Designing a nanobody against a cyanobacterial DUF4365 protein

Our target is a DUF4365 domain-containing protein from Cyanophyceae: MENKSCFHWIVRNNFDDADFWLVNKGSLKDLGNPVKQFQPYYTGLKCPVLILPEYGYYLCVYFQQIGVWRKYAIGATNYQSLRITDIRRIFNELSQQHSMQYNGGINVKITY

Our starting nanobody, numbered sequentially along its chain, is: QVQLQESGGGLVQAGGSLRLSCAASGTTSNFLWMGWYRQAPGKERELVASIFYRGKAFYADSVKGRFTISRDNAKNTVYLQMNSLKPEDTAVYYCAVWRLVSVESVTFKSYWGQGTQVTVSS

Every structure and every effect on binding here comes from computational prediction rather than measurement.

1. We begin in CDR3 with p.Val106Leu, which is predicted to bind worse than the starting design, our first reference. Leucine stays against target Ile90 and Glu93 but trades Leu94 for Phe63, so the longer side chain may fit this patch less comfortably.

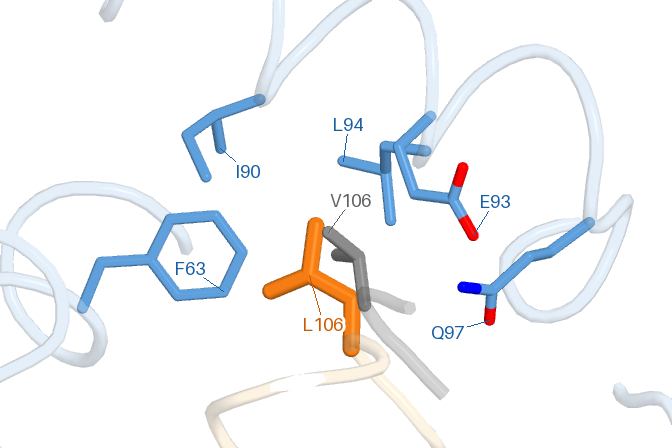
Here is p.Val106Leu, old side chain gray and new orange, with target residues including Phe63, Ile90 and Leu94 in blue. Each close-up shows one of several predicted models, with close polar atoms joined by dashes; the text counts only contacts that most of the models share.

2. Also in CDR3, p.Trp98Tyr is expected to enhance affinity, and it becomes the reference. Tryptophan only grazes target Gln101, whereas tyrosine rests against it and hydrogen-bonds to its backbone. A smaller ring tipped with a hydroxyl seems to suit this loop.

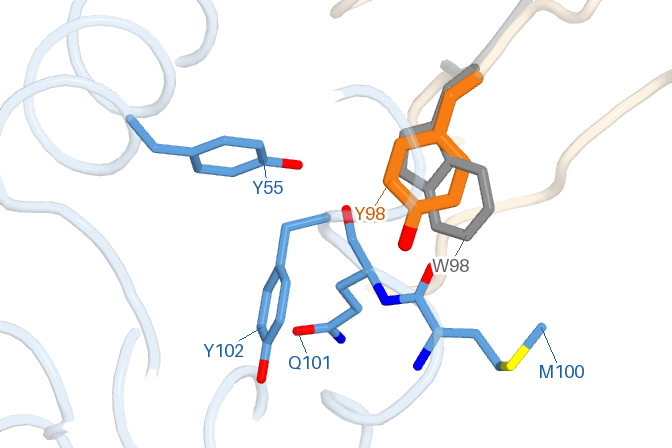
We see p.Trp98Tyr beside target Met100, Gln101 and Tyr102.

3. In CDR1, p.Trp33Ile comes out behind in the prediction. Tryptophan hydrogen-bonds to target Tyr55 and lies against it and Gly104. Isoleucine hardly reaches the target and the pose moves, probably for want of that broad ring and its hydrogen-bond donor.

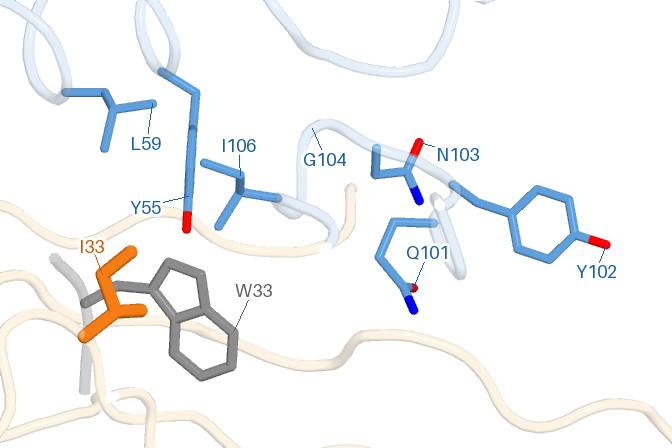
This is p.Trp33Ile near target Tyr55, Leu59 and Gly104.

4. This step combines p.Lys56Pro in CDR2 with p.Arg99Gln, p.Val106Leu and p.Thr107Glu in CDR3. The design is predicted to bind better, and all four enter the reference. Proline gives up a salt bridge to target Glu54 but still touches it and Tyr58. Binder Leu106 loses target Leu94 and gains a backbone hydrogen bond to Gln97, while binder positions 99 and 107 scarcely participate. These contacts don't explain the gain, and no single replacement can take the credit.

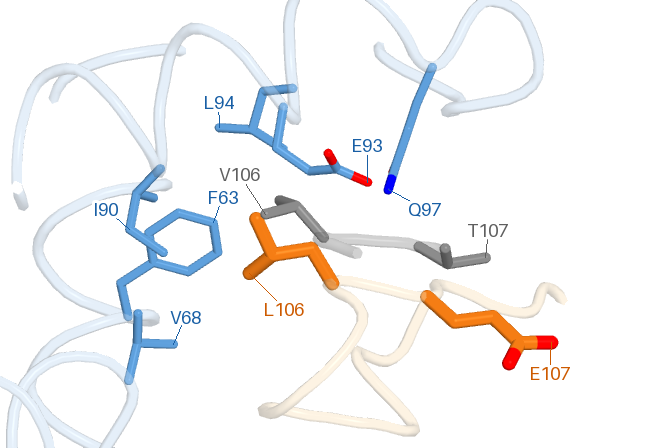
Here p.Val106Leu and p.Thr107Glu appear with target Ile90, Glu93, Leu94 and Gln97.

5. Across the three CDRs, p.Leu32His, p.Phe58Trp, p.Tyr98Lys and p.Ser105Ala are together expected to reduce affinity greatly. Binder His32 and Ala105 preserve the old contacts, but Trp58 lets go of target Glu54 and Ile106, and Lys98 of target Met100 and Gln101. Either loss could contribute.

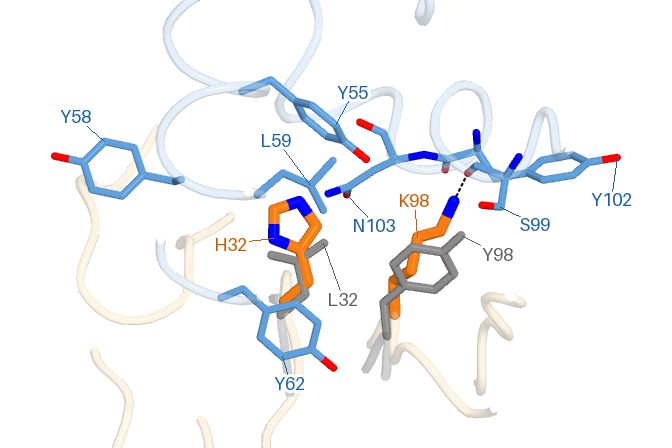
We see p.Leu32His and p.Tyr98Lys with target Tyr55, Leu59, Tyr62 and Tyr102.

6. In CDR2, p.Phe58Leu comes out ahead in the prediction and joins the reference. Where phenylalanine meets target Glu54 and Ile106, leucine meets Tyr55 and Gly104. Binder Trp33 also gains a hydrogen bond to the backbone of target Gln101, and binder Leu32 trades target Tyr55 for Tyr102. The smaller side chain may let the target's loop settle closer.

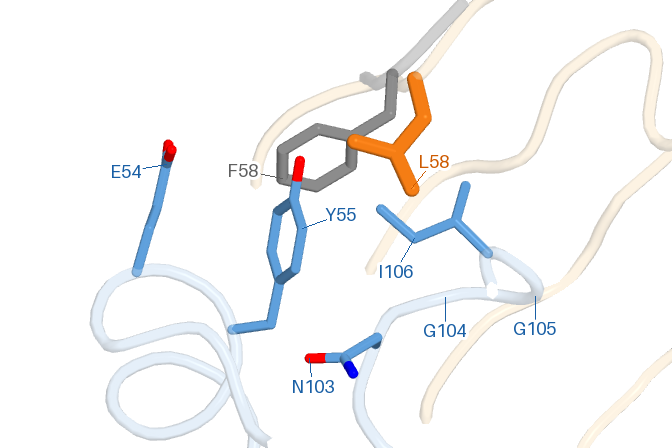
This is p.Phe58Leu among target Glu54, Tyr55, Gly104 and Ile106.

7. With p.Leu106Gly in CDR3, the nanobody is predicted to bind worse. In the current reference, leucine nestles against target Ile90, Glu93 and Leu94, with a backbone hydrogen bond to Gln97. Glycine only skims this helix, presumably leaving hydrophobic surface uncovered and loosening the binder's loop.

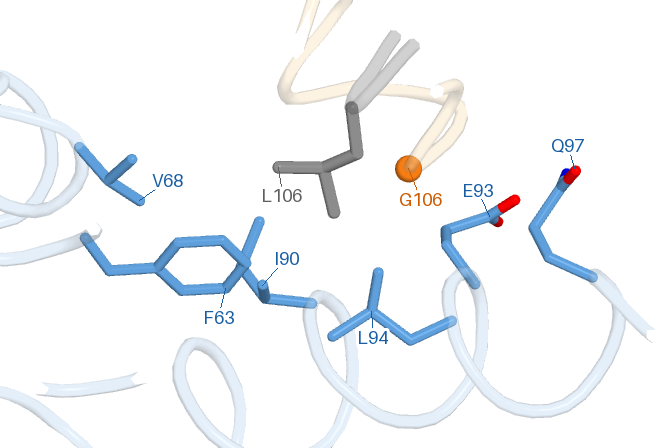
Here p.Leu106Gly faces target Ile90, Glu93, Leu94 and Gln97.

8. Next, p.Pro56Glu in CDR2 falls far behind in the prediction. Both residues touch target Tyr58, but the pose changes and binder Asn30 loses its backbone hydrogen bond to target Tyr62. A negative charge near target Glu54 may be unwelcome, and proline's rigidity is gone too.

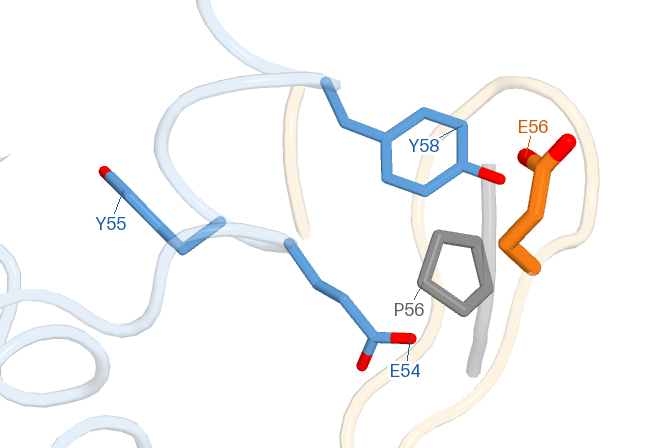
We see p.Pro56Glu beside target Glu54, Tyr55 and Tyr58.

9. The CDR1 replacement p.Phe31Met leaves predicted affinity about unchanged, so the reference stands. Either side chain merely brushes target Tyr62, which suggests that little depends on it.

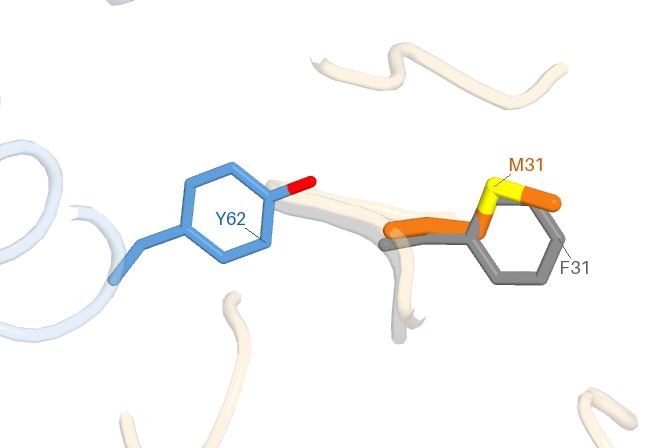
This is p.Phe31Met with target Tyr62.

10. In CDR2, p.Gly55Glu is expected to reduce affinity sharply. Glutamate makes fuller contact with target Tyr58, yet binder Leu47 loses target Gly105, and binder Ser110 its hydrogen bond to target Gln101. The loop may need glycine's small size or backbone freedom.

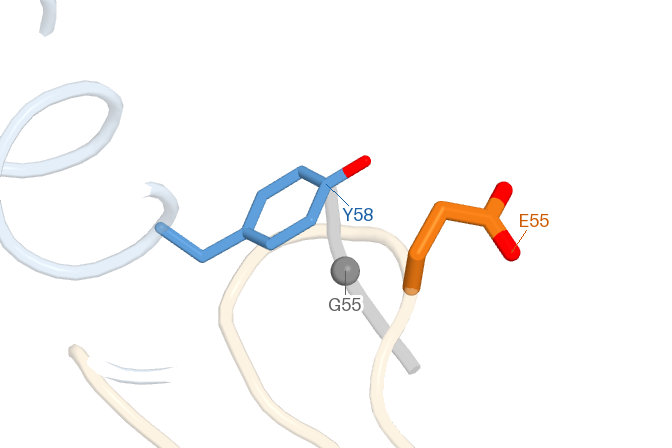
Here p.Gly55Glu sits by target Tyr58.

11. Now take p.Tyr53Ser, p.Arg54Asn and p.Pro56Leu in CDR2, with p.Leu106Val in CDR3. This design is predicted to bind far worse. In the reference, binder Tyr53 leans on target Tyr62 and Gln65, and binder Pro56 on target Tyr58. Losing those rings may matter, but the variant cannot be placed reliably, so its contacts are unknown.

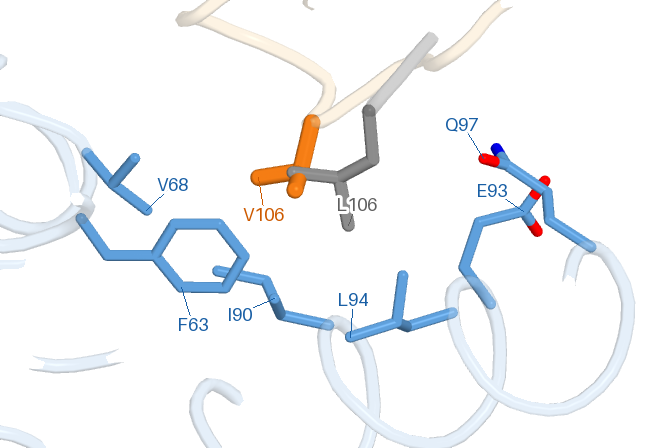
We see p.Leu106Val with target Ile90, Glu93 and Leu94.

12. Back in CDR3, p.Tyr98Ser comes out behind in the prediction. Tyrosine lies against target Gln101 and Tyr102, while serine finds no lasting partner. A hydroxyl apparently needs the ring's reach and surface here.

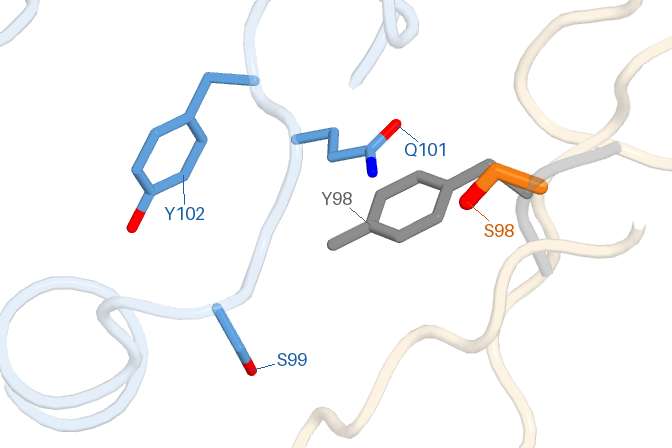
This is p.Tyr98Ser near target Ser99, Gln101 and Tyr102.

13. With p.Phe52Ala in CDR2, we expect much reduced affinity. Phenylalanine spans target Tyr55 and Tyr58 on a helix and Asn103 and Gly104 on a loop. Alanine scarcely reaches the tyrosines, probably leaving a hollow between helix and loop.

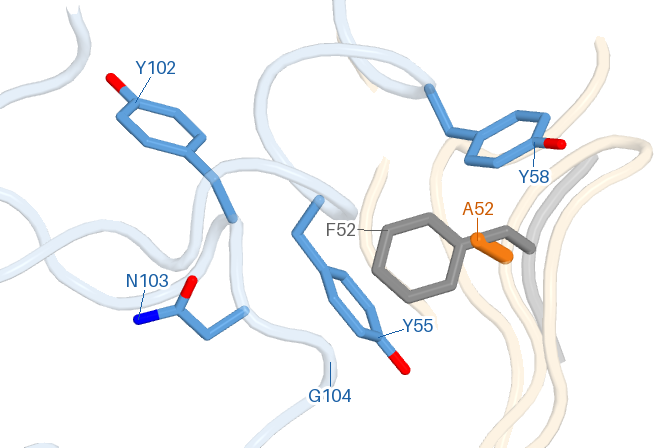
Here p.Phe52Ala lies among target Tyr55, Tyr58, Asn103 and Gly104.

14. Combining p.Arg54Asn and p.Pro56Leu in CDR2 with p.Tyr98Leu and p.Leu106Val in CDR3 puts the design far behind in the prediction. Binder Leu98 loses target Gln101 and Tyr102, and binder Val106 swaps target Glu93 and Leu94 for Phe63 and Val68. The nanobody repositions, losing hydrogen bonds from its Asn30 and Trp33. We cannot divide the blame among the replacements.

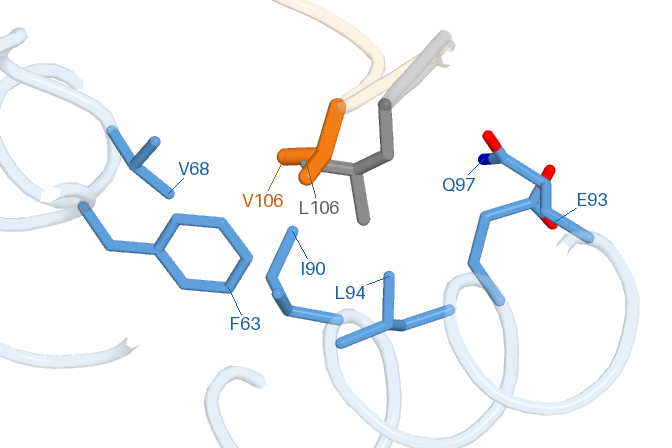
We see p.Leu106Val beside target Phe63, Val68 and Ile90.

15. A nanobody carrying p.Gly55Tyr in CDR2 is predicted to bind much worse. The new ring reaches target Glu54, Tyr55 and Tyr58, but the pose moves and binder Trp33 parts from target Gln101 and Gly104. As with glutamate, added local contact seems to cost the fit elsewhere.

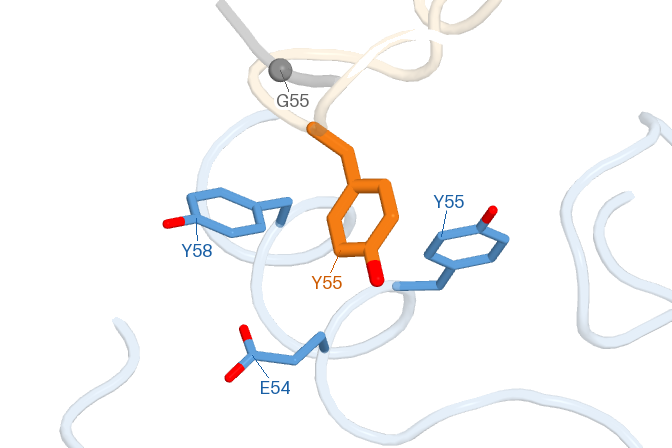
This is p.Gly55Tyr near target Glu54, Tyr55 and Tyr58, with the old binder laid onto the new pose.

16. Late in CDR3, p.Ser110His is expected to reduce affinity. Serine hydrogen-bonds to target Gln101, whereas histidine makes no stable contact. The nanobody shifts, and its Leu32 and Trp33 lose contacts with the same target loop, so histidine may be too bulky.

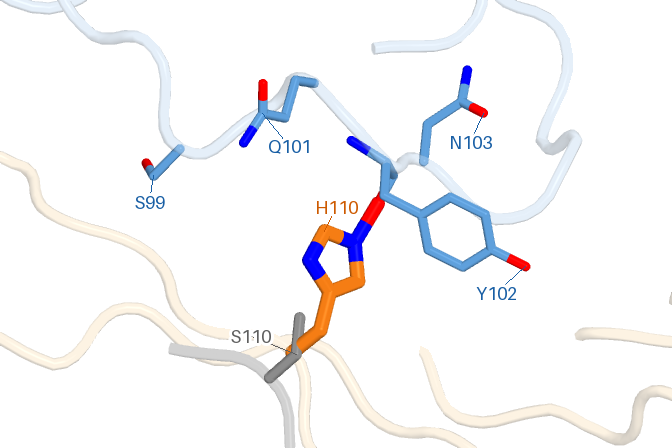
Here p.Ser110His appears with target Gln101 and Tyr102.

17. This step spreads p.Ser29Asp, p.Phe52Gly, p.Tyr53Val and p.Leu100Val over the three CDRs, and comes out far behind in the prediction. No trustworthy pose emerges. Removing the binder's Phe52 ring is a plausible cause, given step 13, but binder Leu100, which covers target Tyr62, Phe63 and Ile66 in the reference, is also shortened.

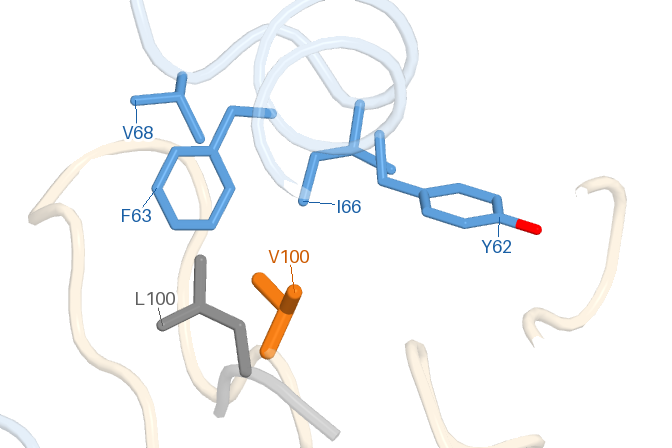
We see p.Leu100Val with target Tyr62, Phe63 and Ile66.

18. With p.Asn30Tyr and p.Trp33Asn in CDR1, plus p.Tyr98Gly and p.Leu106Ser in CDR3, the design is predicted to bind far worse. Binder Tyr30 adds contact with target Ile66, and binder Ser106 hydrogen-bonds to the backbone of target Ile90. However, binder positions 33 and 98 both disengage from the target's loop, which likely contributes, given steps 3 and 12.

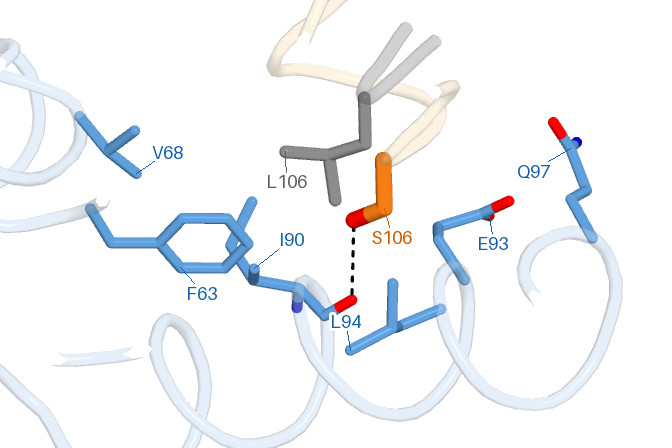
This is p.Leu106Ser by target Ile90, Glu93 and Leu94.

The best design is therefore the reference from step 6, which is predicted to bind far better than the start, with a confidently modelled interface. It carries p.Lys56Pro, p.Phe58Leu, p.Trp98Tyr, p.Arg99Gln, p.Val106Leu and p.Thr107Glu.

Its sequence is: QVQLQESGGGLVQAGGSLRLSCAASGTTSNFLWMGWYRQAPGKERELVASIFYRGPALYADSVKGRFTISRDNAKNTVYLQMNSLKPEDTAVYYCAVYQLVSVESLEFKSYWGQGTQVTVSS

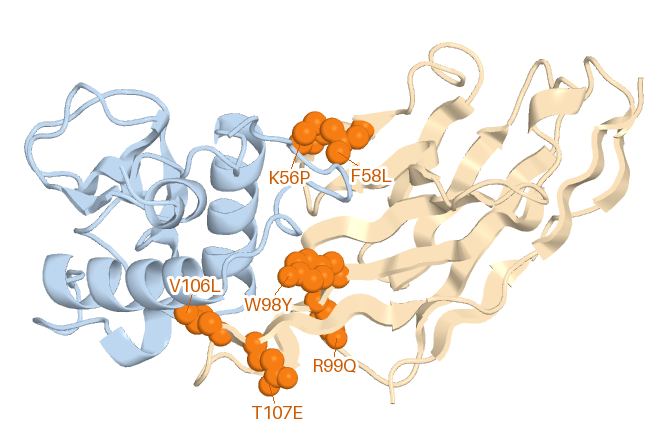
The whole final complex shows the target in pale blue, the binder in pale orange and the side chains that differ from the start as orange spheres.

So what does this target want? The predictions favor a close fit around its loop from Gln101 to Gly105. On the binder, that means aromatic rings at Trp33, Phe52 and Tyr98, leucine rather than phenylalanine at 58, and a small hydrogen-bonding serine at 110.

Against the target's helices, they favor a hydrophobic side chain at binder position 106, although leucine is not shown to beat valine. Binder Leu32, Tyr53, Leu100 and Phe108 also cover helical surface in the model, but none is tested alone.

On the binder, the predictions argue against trimming those aromatic anchors, putting glutamate at 56, or enlarging Gly55 or Ser110. They also warn against judging a replacement by its own contacts, since a side chain can touch more of the target while the rest of the nanobody loses its fit.